Side-chain changes in a minibinder against lysozyme

Lysozyme target: MPYHLLTQFKKPKRTVTRAFLHCSASNKPEHDNPNVIGKWHRERGFSSIGYHFVITKDGSVWTGRDIEFTPAAQQGNNRATIAICLTGLAEFSEAQFKSLRDLCHEINEEYESEITFHGHCEVSAKSCPVFDYRQVLNLSPDGRLNQRSA

Starting binder, 85 residues: GIQKYTYEELDSLLDRAEAAIKEGDKEEIEYYKNLFLQFMRLEIRVGDKKISFELDLSKDMSLKDIANEIDDKVAMHVGYDIYLN

Predicted structure:
């Protein structure tokens, strides 16, 4: 299994201005892991999993695609982004939301609050990520995180 | 022909094209559009690895559409798990 638990977010050398939030669109327990997502993406023709991070139902944060490369996550909008996927469709755990908040705040600190956070639905007709990411992350209307850990 | 770049060189080139679009710089937009329309096949070097793929670009596409197509093909073909065997 090529995926590892995230220890520390490190800023890539490439420009990043936005982070996009996704869901895996499955509540099946056997789909609650990055390996299945990686398999689906390779079957779709991607060289690797398209997401940089996957947050499973227990709140574990898995690395995915190497952060130094653009994600394959939101067609027409991949450049200059980080992609984060929560496993699930209509049901997500509080552990996932806590991990998402922790990860997004860590990213935000590394980018000195110059990054905005978005749902896939902002650039697609899909309802992805389905959960209320604006409420979960307490986002401003333009997608900025509130500064809490100053 | 075959156009050859490191990942970083292509990333920088696409950044400059995006800047031209955002500023509405018509001369730069035309310059990058003509440059990218020459791309029939990209070869991208990542360390010791070379990844090659074809592009299907046309004069009917805007520079933004061309850049998006290149970005999507790069995302499809050039991404690695950190420890993939």
């Amino acid at each position: 299994m090529p995926y590892h638990l995230l220890t520390q977010f490190k800023k890539p050398k490439r420009t990043v201005t936005r982070a996009f939030l996704h869901c895996s669109a499955s509540n099946k327990p056997e789909h609650d892991n990055p390996n299945v997502i990686g398999k689906w993406h390779r079957e779709r023709g991607f060289s690797s999993i398209g997401y940089h991070f996957v947050i499973t139902k227990d709140g574990s944060v898995w690395t995915g695609r190497d952060i130094e490369f653009t994600p394959a996550a939101q067609q027409g909008n991949n450049r200059a982004t980080i992609a984060i996927c929560l496993t699930g469709l209509a049901e997500f755990s509080e552990a996932q939301f806590k991990s998402l908040r922790d990860l997004c705040h860590e990213i935000n600190e590394e980018y000195e609050s110059e990054i905005t956070f978005h749902g896939h639905c902002e650039v697609s007709a899909k309802s992805c990520p389905v959960f209320d990411y604006r409420q979960v992350l307490n986002l401003s209307p333009d997608g900025r995180l509130n500064q809490r850990s100053a | 022909g075959i156009q050859k770049y490191t990942y970083e060189e292509l990333d920088s080139l696409l950044d400059r094209a995006e800047a031209a679009i955002k500023e509405g710089d018509k001369e730069e937009i035309e310059y990058y559009k003509n440059l990218f329309l020459q791309f029939m096949r990209l070869e991208i070097r990542v360390g010791d690895k070379k990844i090659s793929f074809e592009l299907d670009l046309s004069k009917d596409m805007s520079l933004k559409d061309i850049a998006n197509e290149i970005d999507d093909k790069v995302a499809m073909h050039v991404g690695y798990d950190i420890y993939l065997n």

The site consists mostly of target loops. The binder's first helix meets target F69, T70 and R79, its second strand also touches F69, and its third helix runs past target F46, S47, R65 and the stretch from A72 to R79. Its C-terminal tail reaches target D66 and the target's N-terminus. All structures and outcomes here come from computational prediction of the interface, not from measurement. Mutations are always in the binder, and each design is compared with its parent, the best sequence up to that point.

Design 1 combines V46K, I51V and N85Q, and is predicted to diminish binding sharply. In the parent, strand residue V46 packs against target F69, while the other two positions make no steady contact. Lysine may be a poor substitute for a compact hydrophobic group there, but the variant cannot be placed reliably on the target.

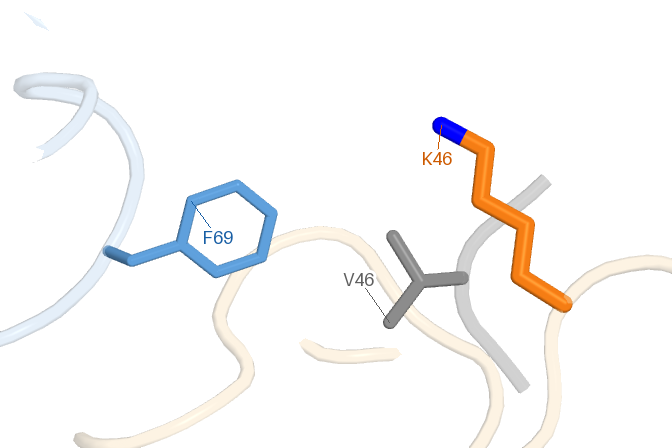
V46K beside target F69, with the variant laid onto the parent's pose, the old side chain gray, the new one orange and target residues blue. The close-ups each come from a single predicted structure, whose polar contacts are dashed; only those that persist from model to model count as bonds in the text.

With M76I and V78I, design 2 has far lower predicted affinity. In the parent's third helix, M76 lies against target F46 and forms a backbone hydrogen bond with target S47, and V78 touches target F69. Branching at 76 or extra bulk at 78 could spoil this fit, although the new binding mode is uncertain.

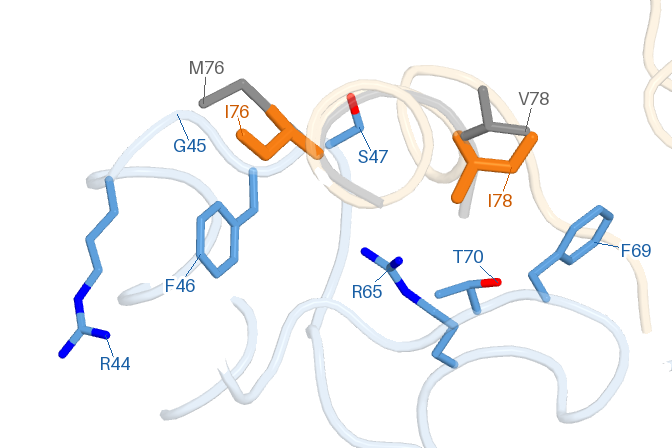
M76I and V78I near target F46, S47, R65 and F69.

Design 3 carries L14N and D71A, and the modelled interaction gets much weaker, with no dependable pose. Binder L14 and D71, from the first and third helices, both pack against target R79 in the parent, and D71 also pairs with its charge. Removing a nonpolar contact and a salt bridge together may leave the arginine poorly held.

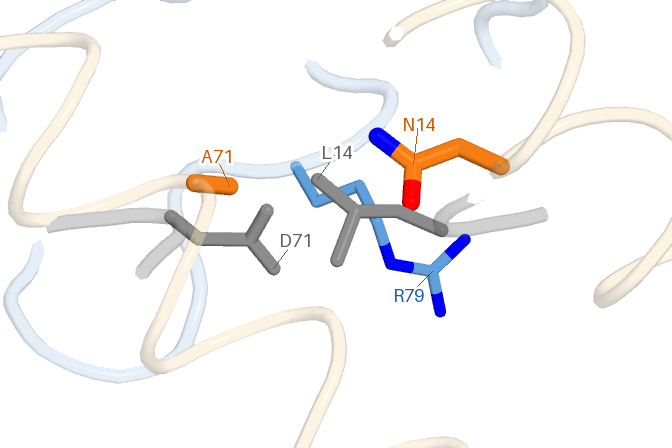
D71A and L14N around target R79.

D15Q and D72T, in design 4, are predicted to diminish binding greatly and leave the docking unresolved. The parent's D15 forms a salt bridge with target R79, which neutral glutamine cannot do. Its D72 rests on target Q75 and hydrogen-bonds to target N78 and the G76 backbone, a network that threonine may be unable to span.

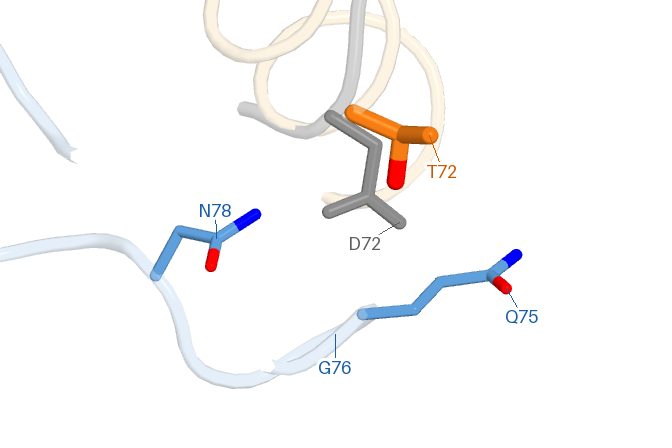
D72T beside target Q75, G76 and N78.

In design 5, Y7F and M76Y give much lower predicted affinity and no reliable complex. Binder Y7, in the first helix, packs on target F69 and hydrogen-bonds to the target T70 backbone. Phenylalanine keeps the ring but lacks the hydroxyl, while tyrosine at 76 puts a rigid ring where flexible methionine meets target F46. Either could be responsible.

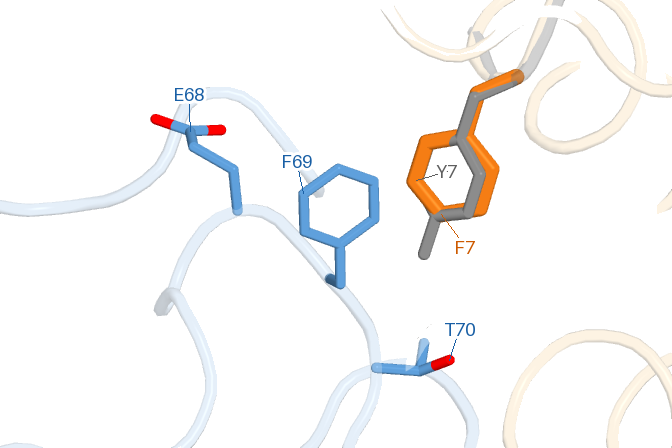
Y7F with target E68, F69 and T70, the variant laid onto the parent's pose.

Design 6 changes the tail with G79T, I82R and Y83N, and the modelled interaction gets weaker. In the parent, the G79 backbone bonds to target S47, I82 touches target D66, and Y83 touches target H4. Threonine may restrict a backbone shape open to glycine, but the pose is too uncertain to tell.

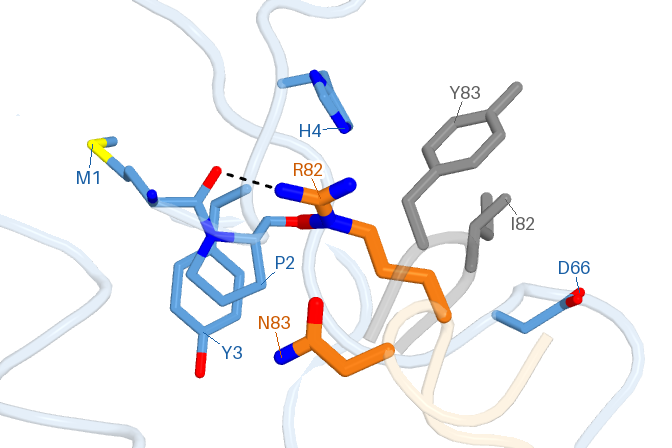
I82R and Y83N near target M1, P2, Y3, H4 and D66.

For design 7, with V46S and D71T, predicted affinity is lower. Serine loses valine's contact with target F69, and threonine still packs on target R79 but forms no salt bridge. The binder shifts, so that its D72 leaves target Q75, and its G79 and Y80 lose backbone bonds to target S47 and D66, respectively. The cost cannot be assigned to either mutation alone.

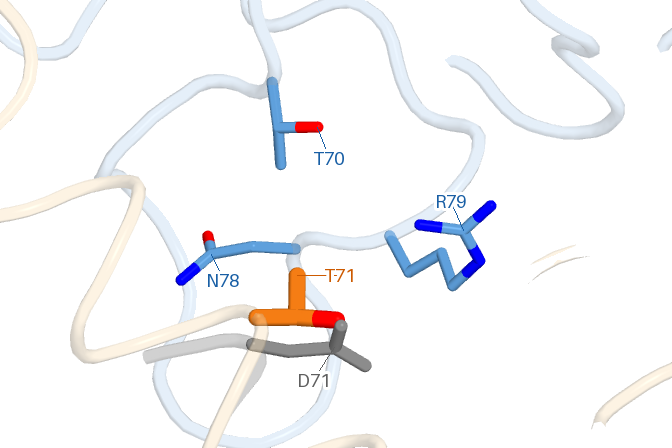
D71T beside target T70, N78 and R79.

Design 8 introduces L14F, E18P and L84F, which are predicted to diminish binding severely. Larger rings replace the leucines that touch target R79 and P2, and the model settles on no clear arrangement. Binder E18 has no steady target contact, but proline could disrupt the first helix, which carries several contacting residues.

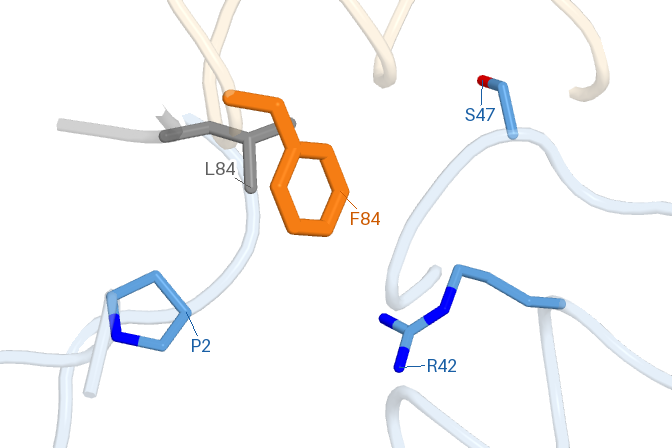
L84F near target P2, R42 and S47.

The modelled interaction gets far weaker with L14A, D15E and D81F in design 9, whose placement is also doubtful. Alanine trims the binder's packing against target R79, and glutamate moves the neighbouring salt-bridging charge farther from the helix. In the tail, a bulky ring replaces the aspartate lying against target P2 and Y3. Their separate effects are unknown.

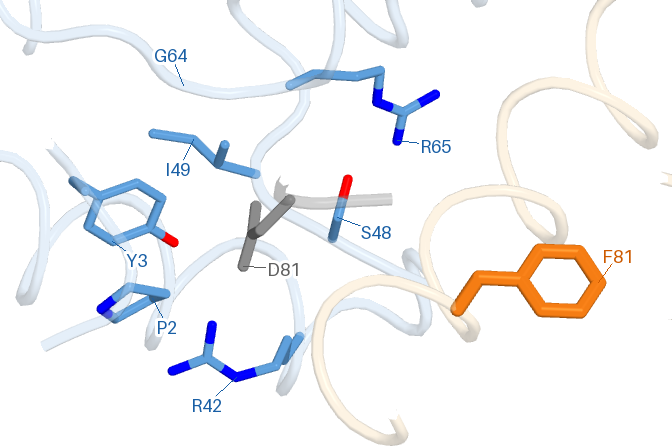
D81F near target P2, Y3, R42 and S48, the variant laid onto the parent's pose.

Design 10 pairs E23A with K49R and is predicted to boost binding. Position 23, in the first helix, stays clear of the target. On the third strand, R49 now grazes target F69, which lysine does not reach steadily. Meanwhile, binder Y80 and I82 lose their contacts with target D66, and binder D81 leaves target Y3, so the contacts do not readily explain the gain. This design becomes the parent.

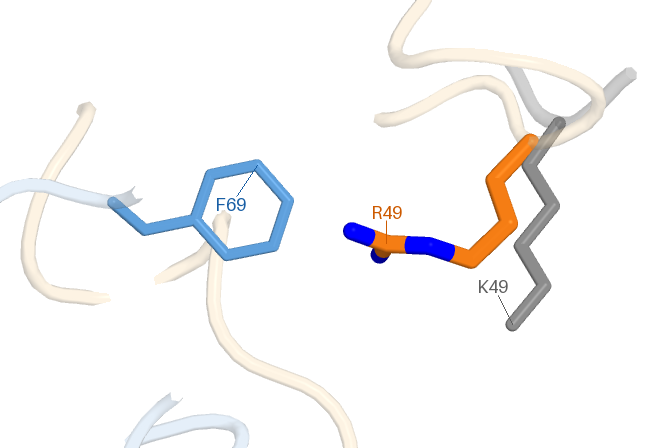
K49R beside target F69.

Design 11 adds D15E and A75V, and predicted affinity is much lower, with no trustworthy pose. In the parent, A75 of the third helix sits against target A72 and N78, its backbone bonded to target R65. Valine may be too large for that space, and the longer acid at 15 may again misplace the charge facing target R79.

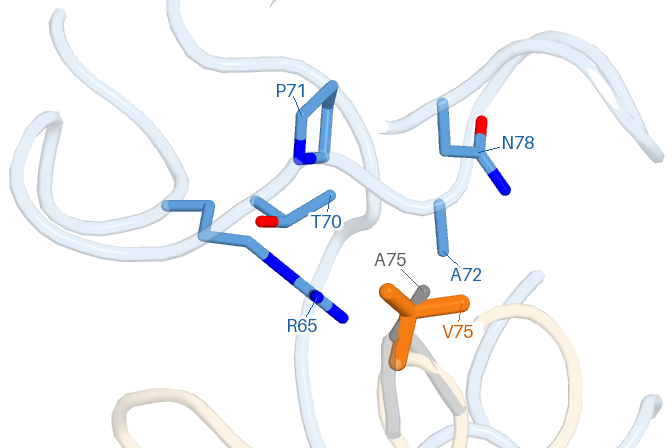
A75V among target R65, T70, P71, A72 and N78.

With E18A and I82P in design 12, the modelled interaction gets stronger. Neither new residue contacts the target steadily, and I82 only brushes target P2 and H4 in the parent. Elsewhere in the tail, L84 gains packing on target R42 while Y80 leaves target F69. Proline may reshape the tail, and alanine suits the first helix, so any benefit is probably indirect. Both mutations are carried forward.

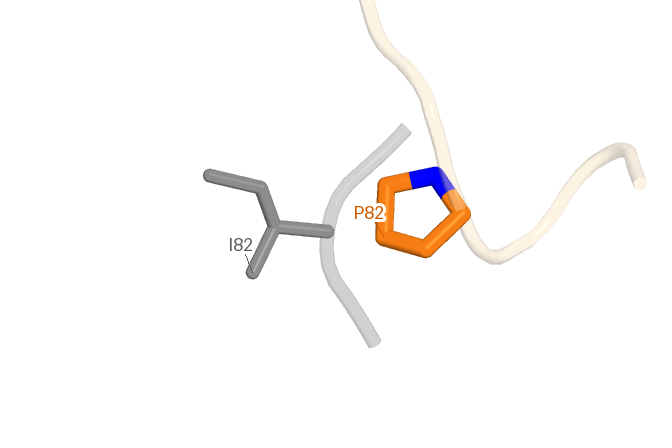
I82P, with the old binder laid onto the new pose and no target residue close enough to be drawn.

Design 13 combines D11T, L14A and D71T, and predicted affinity is higher. Both aspartates give up salt bridges with target R79. Binder T11 only skims target R14 and binder A14 only skims R79, but T71 packs on target N78 as well as R79. Binder A18 now meets R79 too, and Y7 gains hydrogen bonds to the target's E68 backbone and T70 side chain, although binder A75 leaves N78. Smaller, neutral residues may let the helices seat better. L14A and D71T each appear earlier in designs with weaker predicted binding, so accompanying changes seem to matter. This is the new parent.

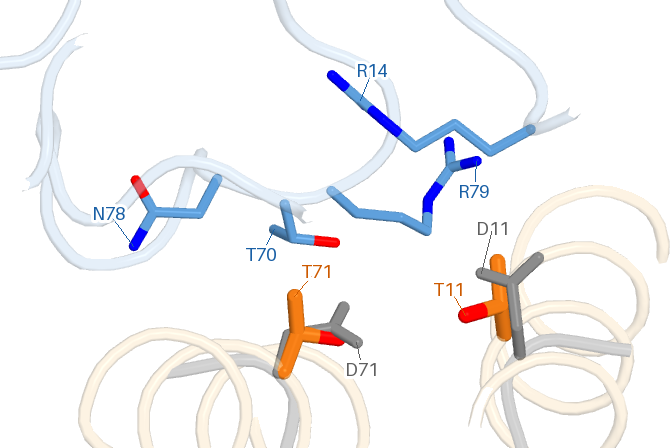
D71T and D11T with target R14, T70, N78 and R79.

V46S and D65E, in design 14, are predicted to diminish binding substantially. Serine retains only a faint contact with target F69, and position 65, in the third helix, stays off the target. Binder D81 moves from target P2 to S48. Reduced hydrophobic cover for F69 is a plausible cause, though V46S is not isolated.

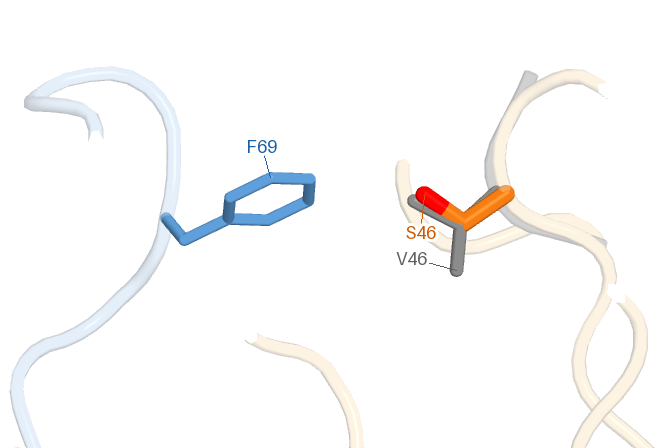
V46S beside target F69.

Design 15 has T11E and V46S, and the modelled interaction gets much weaker. Binder E11 gains a hydrogen bond to target T70, and S46 still packs on target F69. However, binder Y7 loses its bond to the target E68 backbone, A18 leaves target R79, and T71 leaves target N78. The new bond apparently does not compensate, and serine may suit the aromatic ring poorly even when touching it.

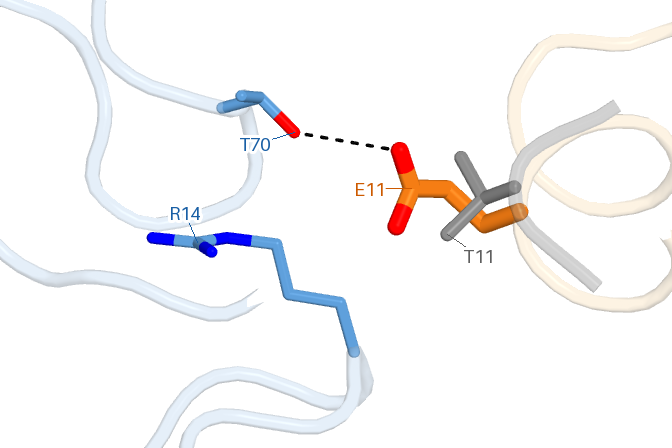
T11E near target R14 and T70.

In design 16, T11E, A14L and R45T give lower predicted affinity. Binder E11 lightly touches target R14 and T70, the restored leucine makes only marginal contact with target R79, and strand position 45 remains off the interface. Binder Y7 again loses its bond to target E68, and A18 its packing on R79. These losses accompany both T11E designs, suggesting that glutamate unsettles the first helix.

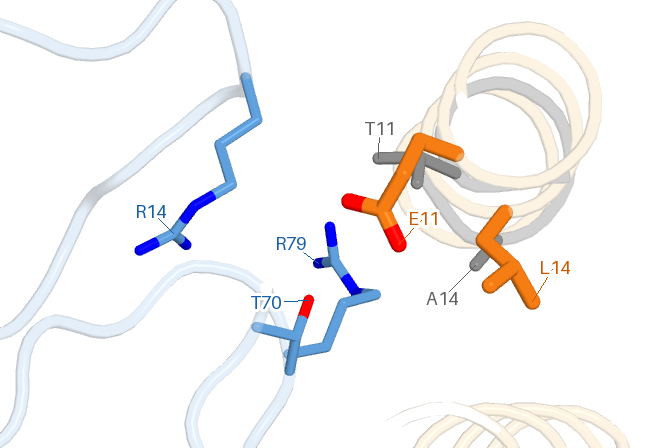
T11E and A14L with target R14, T70 and R79.

Design 13 is the best overall, with a confidently modelled interface and much higher predicted affinity than the start. It carries D11T, L14A, E18A, E23A, K49R, D71T and I82P.

Final binder: GIQKYTYEELTSLADRAAAAIKAGDKEEIEYYKNLFLQFMRLEIRVGDRKISFELDLSKDMSLKDIANEITDKVAMHVGYDPYLN

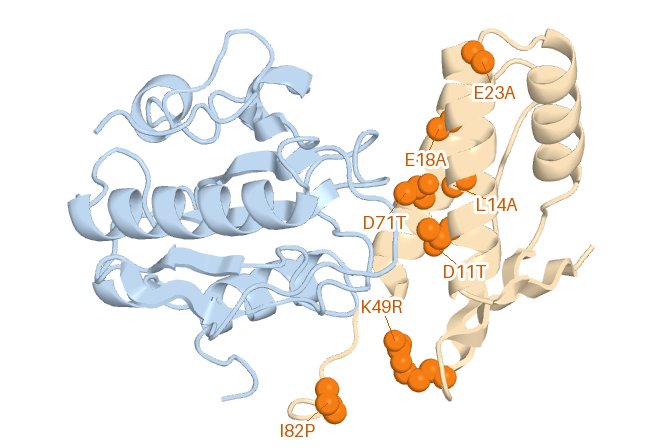
The whole final complex, with the target pale blue, the binder pale orange and side chains that differ from the start as orange spheres.

Because every design changes several residues, preferences at single positions remain inferences. The predictions favor hydrophobic cover for target F69 from binder V46, V78 and Y7, with the tyrosine's hydroxyl available to target E68 and T70. Around target R79, they favor one aspartate at binder position 15 and small, neutral residues at 11, 14, 18 and 71. In the third helix, they favor D72 for bonding to target G76 and N78, a small A75 against target A72, and flexible M76 against target F46. Backbone bonds from binder residues 76, 77 and 79 hold target S47. The tail accepts proline at 82, with D81 forming a salt bridge to target R42, L84 packing on it, and Y83 lying against target M1 and P2.

The changes to avoid, judging from combinations predicted to bind less well, are polar residues at binder position 46, glutamate at 11, replacement of D15 or D72, added bulk at 75 or 78, branched or aromatic residues at 76, and proline within the first helix.